# Antibody contacts on a TerB family protein

The target is a TerB family tellurite resistance protein from Bacteroidota. Its binding site spans helices, loops and a short strand, mixing acidic side chains with aromatic and aliphatic patches.

Target sequence: MRDRKEILKDIILINGDLSLLEKELSPYSWDVEESLIVLKGIDFVTLFKKSIEDKVTFESLVKWANLIECRDDIDFETDVLQEYIFEIANPEINGELTRERVNEIILDLEMKIERTE

The binder is an antibody Fv, with heavy (HC) and light (LC) chains: VH: EVQLVQSGAEVKKPGSSVKVSCKASGGTFSGFAFSWVRQAPGQGLEWMGVILLISGRTDYAQKFQGRVTITADESTSTAYMELSSLRSEDTAVYYCARTWVTKKGSLIVYWGQGTLVTVSS VL: NFMLTQPHSVSESPGKTVTISCTRSSGSFGDYGVQWYQQRPGSAPTTVIYRNDQRLSGVPDRFSGSIDSSSNSASLTISGLKTEDEADYYCQSSESGSMSAVFGGGTKLTVL

Co-folded model of the target and the binder:
Amino acid sequence: MRDRKEILKDIILINGDLSLLEKELSPYSWDVEESLIVLKGIDFVTLFKKSIEDKVTFESLVKWANLIECRDDIDFETDVLQEYIFEIANPEINGELTRERVNEIILDLEMKIERTE
Amino acid sequence: EVQLVQSGAEVKKPGSSVKVSCKASGGTFSGFAFSWVRQAPGQGLEWMGVILLISGRTDYAQKFQGRVTITADESTSTAYMELSSLRSEDTAVYYCARTWVTKKGSLIVYWGQGTLVTVSS
Amino acid sequence: NFMLTQPHSVSESPGKTVTISCTRSSGSFGDYGVQWYQQRPGSAPTTVIYRNDQRLSGVPDRFSGSIDSSSNSASLTISGLKTEDEADYYCQSSESGSMSAVFGGGTKLTVL
Repeated sequence: MRDRKEILKDIILINGDLSLLEKELSPYSWDVEESLIVLKGIDFVTLFKKSIEDKVTFESLVKWANLIECRDDIDFETDVLQEYIFEIANPEINGELTRERVNEIILDLEMKIERTE
Repeated sequence: EVQLVQSGAEVKKPGSSVKVSCKASGGTFSGFAFSWVRQAPGQGLEWMGVILLISGRTDYAQKFQGRVTITADESTSTAYMELSSLRSEDTAVYYCARTWVTKKGSLIVYWGQGTLVTVSS
Repeated sequence: NFMLTQPHSVSESPGKTVTISCTRSSGSFGDYGVQWYQQRPGSAPTTVIYRNDQRLSGVPDRFSGSIDSSSNSASLTISGLKTEDEADYYCQSSESGSMSAVFGGGTKLTVL
């Protein structure tokens, strides 16, 4: 049984099958007092570049967003990441994700990362 | 355009079980959660539980814990709610609801048409 | 745990504006704090407002939502009332980190 944080790191970058990774978390309590890991802007950019490179489907990004949006053990580095996750998780409200929109998000986050360095 | 179509009305005897189905069409089935909400005659809405489709995880209201089971079948785009040990107080319209579960709460977006379950001797 | 309190009924004339309140007993409303559902007699509920003030697609713009942090309350406002707006209205909220939903008791709107 792998450490919970290592499983969460794989989920953040979609390093494997999301359904299998979620099942691997099943021995751990859903509710936690404090988050165990923080999704950072660089993680988001890394994942979204995988989708531009056709290594991750947009359908997988929707599933990913829905998976992480509800979990207490994953926190978000900034509010803008939380808003992007809500956008992606809810295509019936916000529209289907497009290659153009993915690139816009990448550019926005890359600019924000550069400003803090 | 998301549609949720539920199974038909049922009449049940006390002590039996009922299983209500909810078939989804339109939209992406696997990216969402489904809640079940009931409404007794002349009463308000009462949350029963939810299933997260990506993981199969469920959460139930404490009032129904041990009597309710919520499941889903992705191959048929259908969610199910089973309530056991029925009593006359369980007479209600049972709604399935397409739900987003977020860190800040649950939001119900689309509702099924409801299934009347009548429990009488 | 918390409760949501709504007035039992409200009424107003066609063309006028009505506000339906929803008060939360503990904890605060937040960004996703309140949803509003409409239920016409004999029908299933439908979602009108989510995330405090966002209208679901197809909901007329005369429906609006707001929250007031000082009184820990939410409001559904319906302007230009029509007879078709006669329905029961439910607010709904959740605790942070919870998958559950808590409903208010409902408000019967009569359009006279």

Numbering is sequential along each chain and follows no antibody scheme. Binder residues carry HC or LC, and residues without a prefix belong to the target. Structures are modelled, and computation rather than experiment decides whether a mutation helps, harms or leaves binding alone. Each variant is made from, and compared with, the baseline, meaning the best design so far.

## The HC loops near N90 and W30

HC W100I, in CDR-H3, greatly improves predicted binding. The tryptophan lies against A89 and N90, hydrogen bonding to N90 and the A89 backbone. Isoleucine gives up those bonds and rests on F86 and N90, while HC T102 also reaches F86. A compact hydrophobic side chain probably lets the loop settle better against this ring. The variant becomes the baseline.

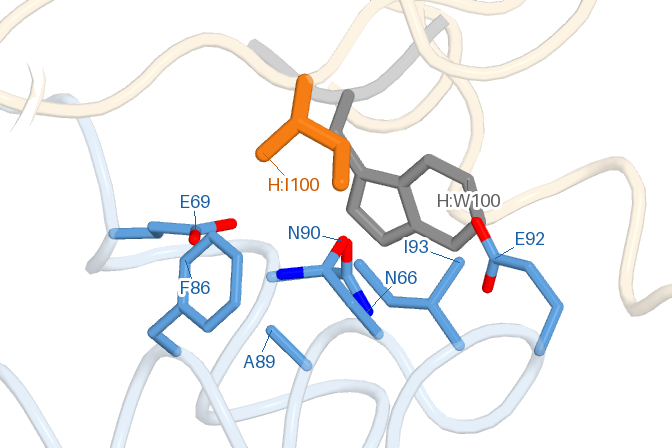
HC W100I near F86, A89 and N90, with the old side chain in gray, the new one in orange and target residues in blue. Each close-up shows one of several predicted models, with close polar atoms joined by dashes; a bond that most other predictions lack is treated as absent in the text.

With HC R57F, in CDR-H2, predicted binding is essentially unchanged. Arginine and phenylalanine both lie against W30, which LC M99 now touches too. Either flat group seems able to cover the indole ring. The baseline keeps arginine.

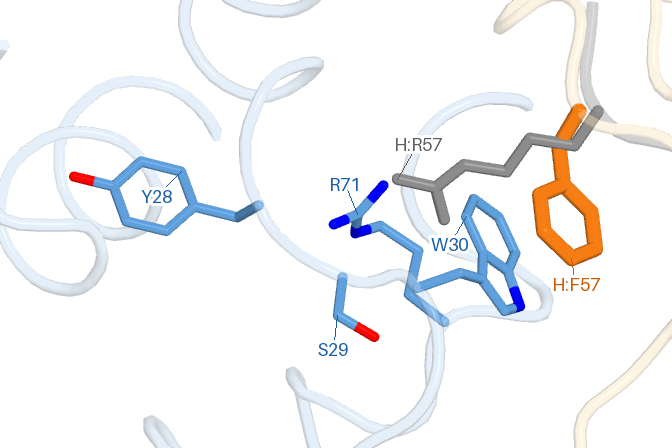
HC R57F beside target W30 and R71.

Computed binding goes down with HC R98H, at the base of CDR-H3. Arginine forms a salt bridge with E92 and a hydrogen bond to N90. Histidine, shorter and mostly neutral, merely touches E92, suggesting that reach and charge matter here.

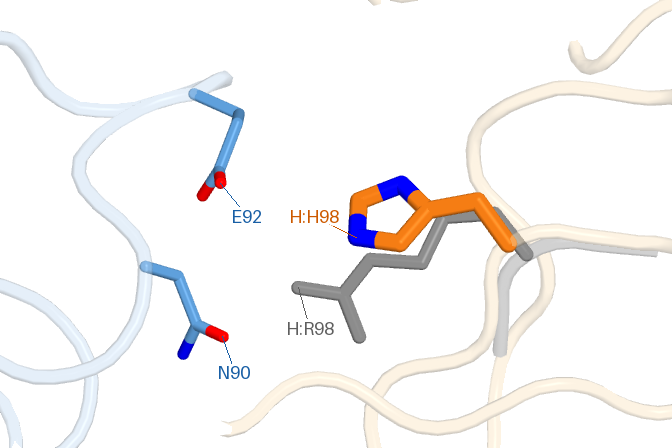
HC R98H with target N90 and E92.

HC I100Q reduces predicted binding. Glutamine still meets F86 and N90 and adds hydrogen bonds to E69 and N90, and further contacts appear elsewhere. The contacts alone do not explain the loss, though the new bonds may fail to repay the cost of taking an amide out of water.

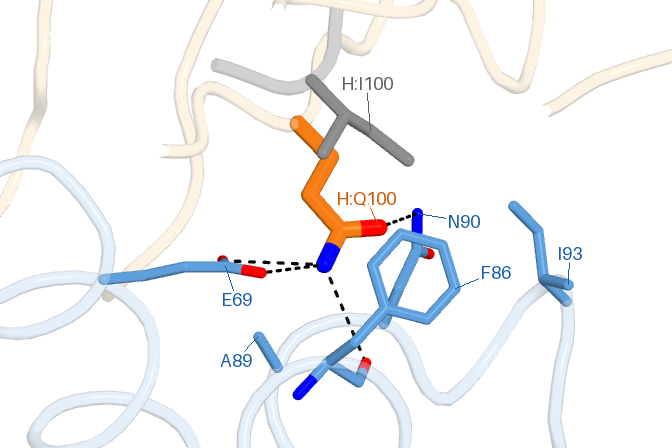
HC I100Q among target E69, F86 and N90.

## The end of CDR-H3 and I93

Together, HC V109I and HC Y110N lower computed binding. Both original residues touch I93. The new isoleucine maintains its contact, whereas asparagine finds no lasting partner. Loss of the ring is a plausible cause, but this variant cannot separate the mutations.

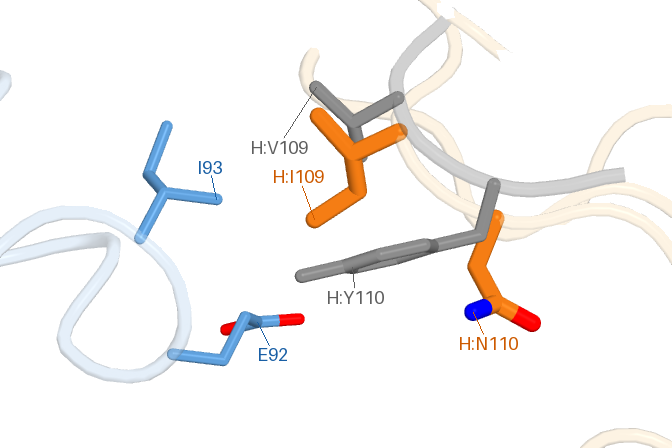
HC V109I and HC Y110N near target E92 and I93.

For HC Y110K, computed binding goes down sharply. Lysine loses the tyrosine's contact with I93 and forms no stable salt bridge, despite the nearby E92. HC S55 gains a contact with E22, but the result suggests that aromatic cover of I93 matters more.

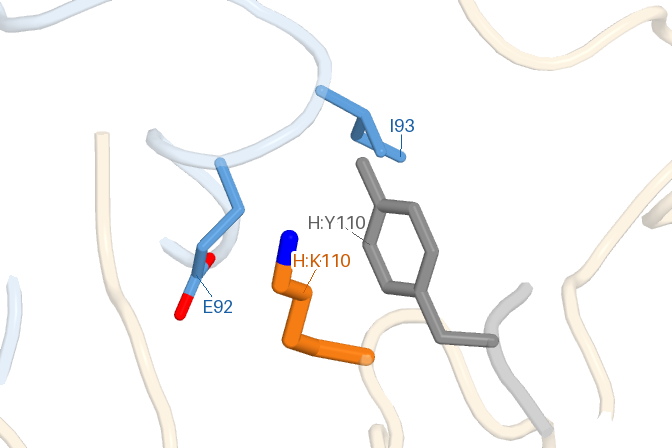
HC Y110K alongside target E92 and I93.

## CDR-H2 against W30 and L67

Predicted binding is reduced by HC R57G. Removing the side chain removes this position's contact with W30. Since phenylalanine is tolerated, the need appears to be for a group that covers the indole, with or without a charge.

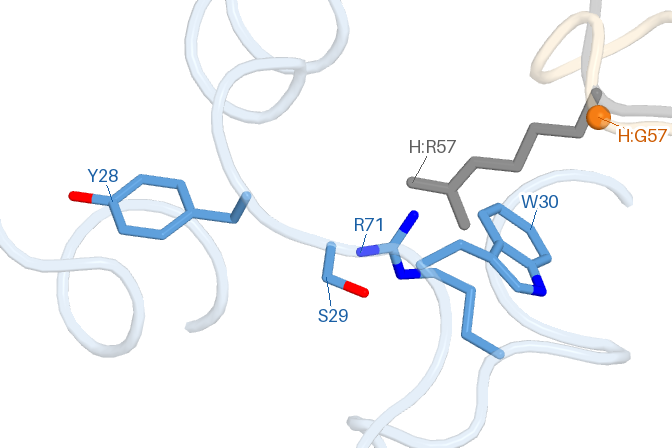
HC R57G near target Y28, S29 and W30.

HC I54V leaves predicted binding about level. Isoleucine touches L67, and the smaller valine touches both N66 and L67, so either branched hydrophobic residue seems adequate. The baseline still carries only HC W100I.

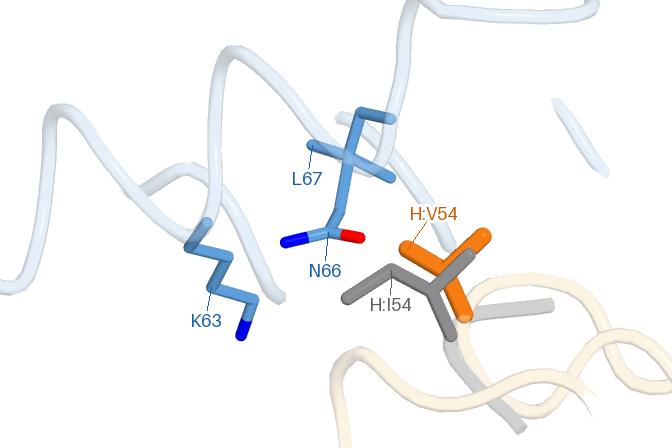
HC I54V facing target K63, N66 and L67.

## Both chains around F86

In CDR-L1, LC Y32E reduces predicted binding. Tyrosine leans on F86, while glutamate makes no persistent contact. Besides losing the aromatic pairing, the mutation puts a negative charge near E83, which may add a penalty.

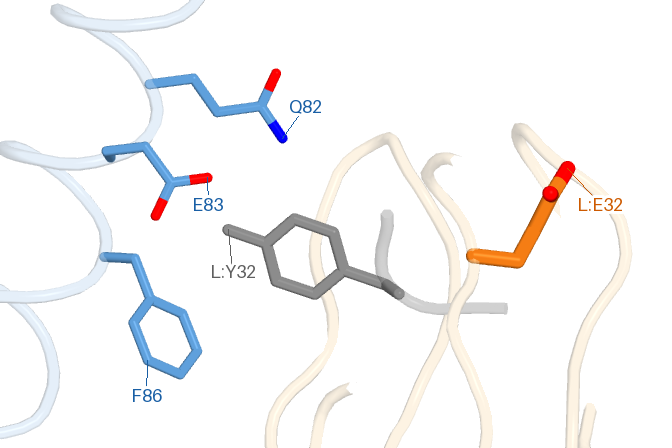
LC Y32E with target Q82, E83 and F86.

Computed binding falls with HC I100L. Leucine touches F86 and N90 just as isoleucine does, so the contacts offer no explanation. The isomers branch at different carbons, and isoleucine's shape may suit the loop or the available space better.

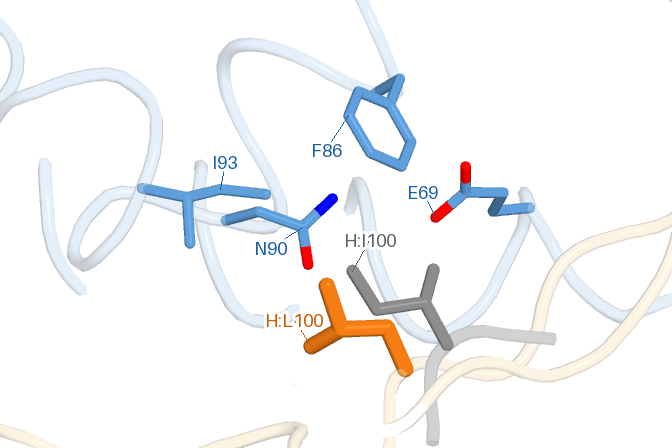
HC I100L near target F86, N90 and I93.

The framework mutation LC Y50L lowers predicted binding. Tyrosine spans F86 and I93, but leucine reaches only I93, and a new hydrogen bond from LC Q54 to N94 does not make up the difference. The broad ring probably serves to bridge the two hydrophobic residues. The baseline stays as it is.

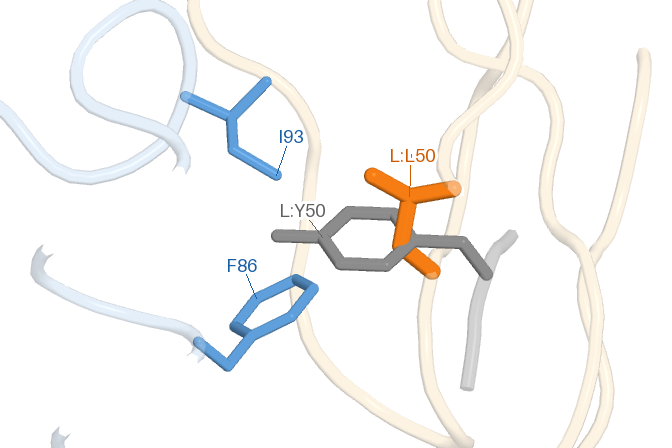
LC Y50L beside target F86 and I93.

## CDR-H1 and CDR-H2 along the K63 to L67 helix

HC G31L, in CDR-H1, improves predicted binding. Glycine only grazes N66, whereas leucine lies against both K63 and N66. Even polar residues offer carbon surface, especially the long stem of lysine, and covering it likely accounts for the gain. HC G31L joins the baseline.

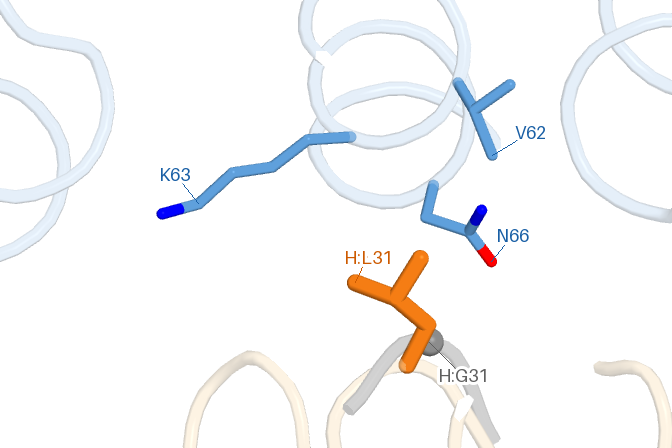
HC G31L facing target V62, K63 and N66.

When HC L52V is combined with HC I54Q, computed binding goes down. HC L52 has only a glancing contact with C70, and valine loses it. HC I54 touches N66 and L67 in this baseline, while glutamine keeps L67 and hydrogen bonds to E22. Reduced hydrophobic cover may be responsible, though neither mutation is tested alone. The pair is not kept.

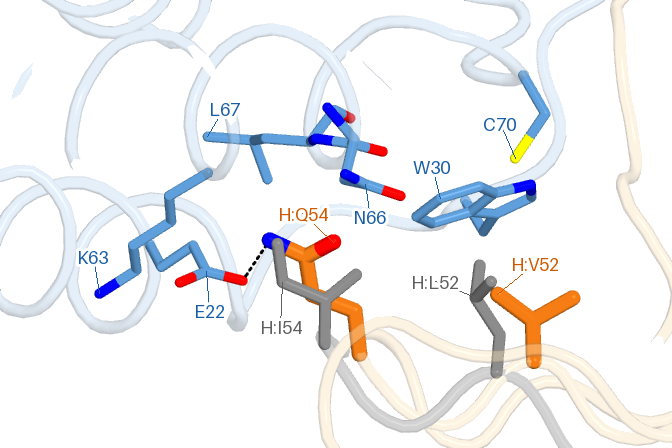
HC L52V and HC I54Q among target E22, N66, L67 and C70.

HC S55Y with HC R57F raises computed binding. Serine touches only W30, but tyrosine fits among E22, W30, L67, C70 and R71, hydrogen bonding to R71 and the L67 backbone. Phenylalanine stays on W30, giving up the salt bridge that arginine makes with D31 in this baseline. Nearby, HC L52 settles on C70, and HC K103 shifts toward R71 and D72.

Because HC R57F alone is neutral on an earlier baseline, the tyrosine is the likelier source of the gain, although the two may cooperate. Both enter the baseline.

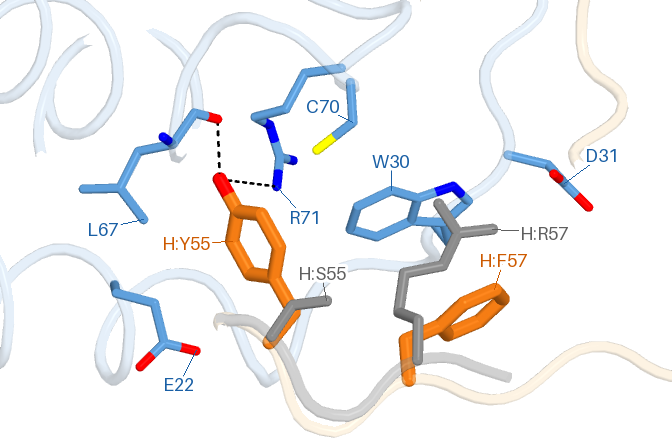
HC S55Y and HC R57F with target E22, W30, D31, L67, C70 and R71.

## CDR-H3 and CDR-L2 from E69 to E92

Predicted binding is about the same with HC K103Q. Lysine pairs its backbone with that of E69, touches R71 and F76, and hydrogen bonds to the D72 and I74 backbones. Glutamine retains F76 and bonds to the R71 and I74 backbones, while the E69 pairing and the bond from HC Y55 to R71 disappear. A long neutral donor apparently serves as well as a charged one. The baseline retains lysine.

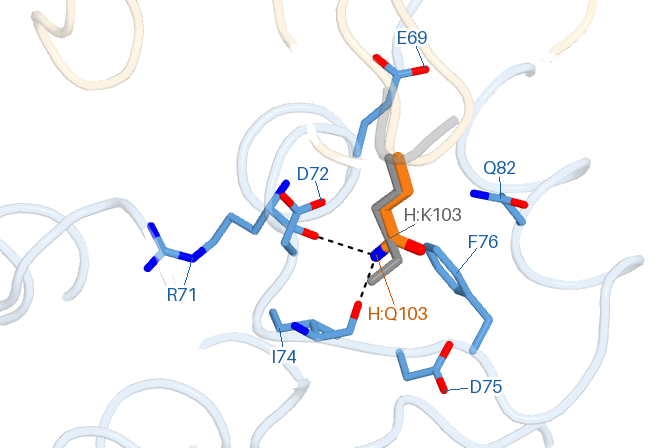
HC K103Q near target E69, R71, D72, I74 and F76.

Pairing HC R98S with LC R51P reduces predicted binding. Serine loses the arginine's links to N90 and E92, and proline loses the contact LC R51 makes with F86. HC K104 also leaves Q82, and HC V109 leaves I93. The result agrees with HC R98H, but proline could also distort CDR-L2, so neither mutation can be blamed alone. Neither is kept.

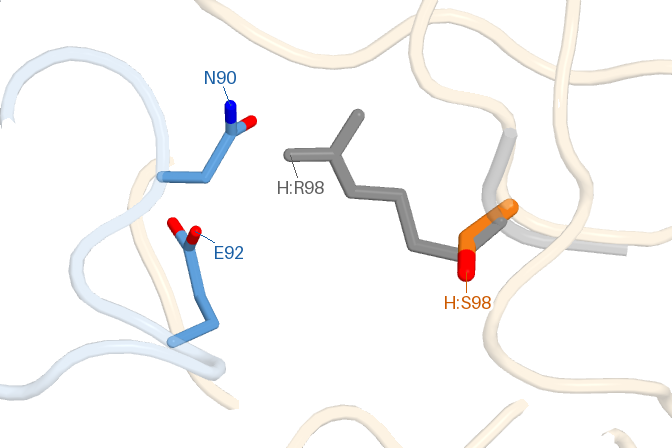
HC R98S beside target N90 and E92.

## The interface as a whole

The best design carries HC G31L, HC S55Y, HC R57F and HC W100I. Its predicted binding is far better than that of the start, and its interface is modelled with confidence.

Its sequence is: VH: EVQLVQSGAEVKKPGSSVKVSCKASGGTFSLFAFSWVRQAPGQGLEWMGVILLIYGFTDYAQKFQGRVTITADESTSTAYMELSSLRSEDTAVYYCARTIVTKKGSLIVYWGQGTLVTVSS VL: NFMLTQPHSVSESPGKTVTISCTRSSGSFGDYGVQWYQQRPGSAPTTVIYRNDQRLSGVPDRFSGSIDSSSNSASLTISGLKTEDEADYYCQSSESGSMSAVFGGGTKLTVL

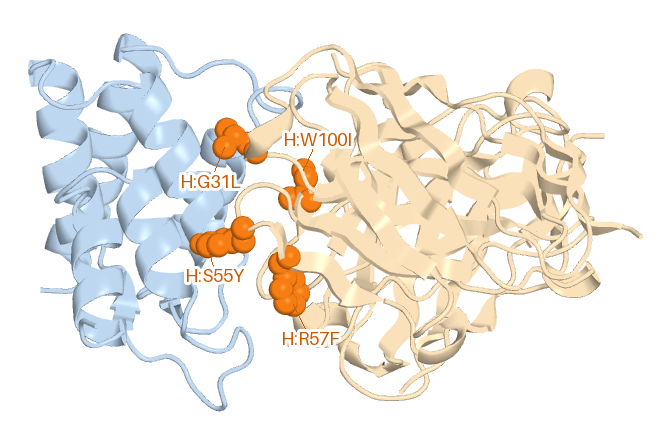
The final complex, with the target in pale blue, the binder in pale orange and side chains that differ from the start as orange spheres.

Around F86 and I93, the predictions favor close hydrophobic cover: isoleucine at HC 100 and tyrosine rings at HC 110, LC 32 and LC 50. Beside that patch, they favor arginine at HC 98 to reach N90 and E92. Across W30 and the neighboring helix, they favor leucine at HC 31, a branched hydrophobic residue at HC 54, and tyrosine at HC 55 paired with a broad side chain such as phenylalanine at HC 57. HC 103 accepts lysine or glutamine as a donor to the target backbone.

The predictions argue against tryptophan, glutamine or even leucine at HC 100, shortening HC R98, stripping the side chain from HC 57, and trading the rings near F86 and I93 for charged or smaller groups. Extra hydrogen bonds do not reliably raise computed binding when they come at the expense of a well-fitted nonpolar side chain.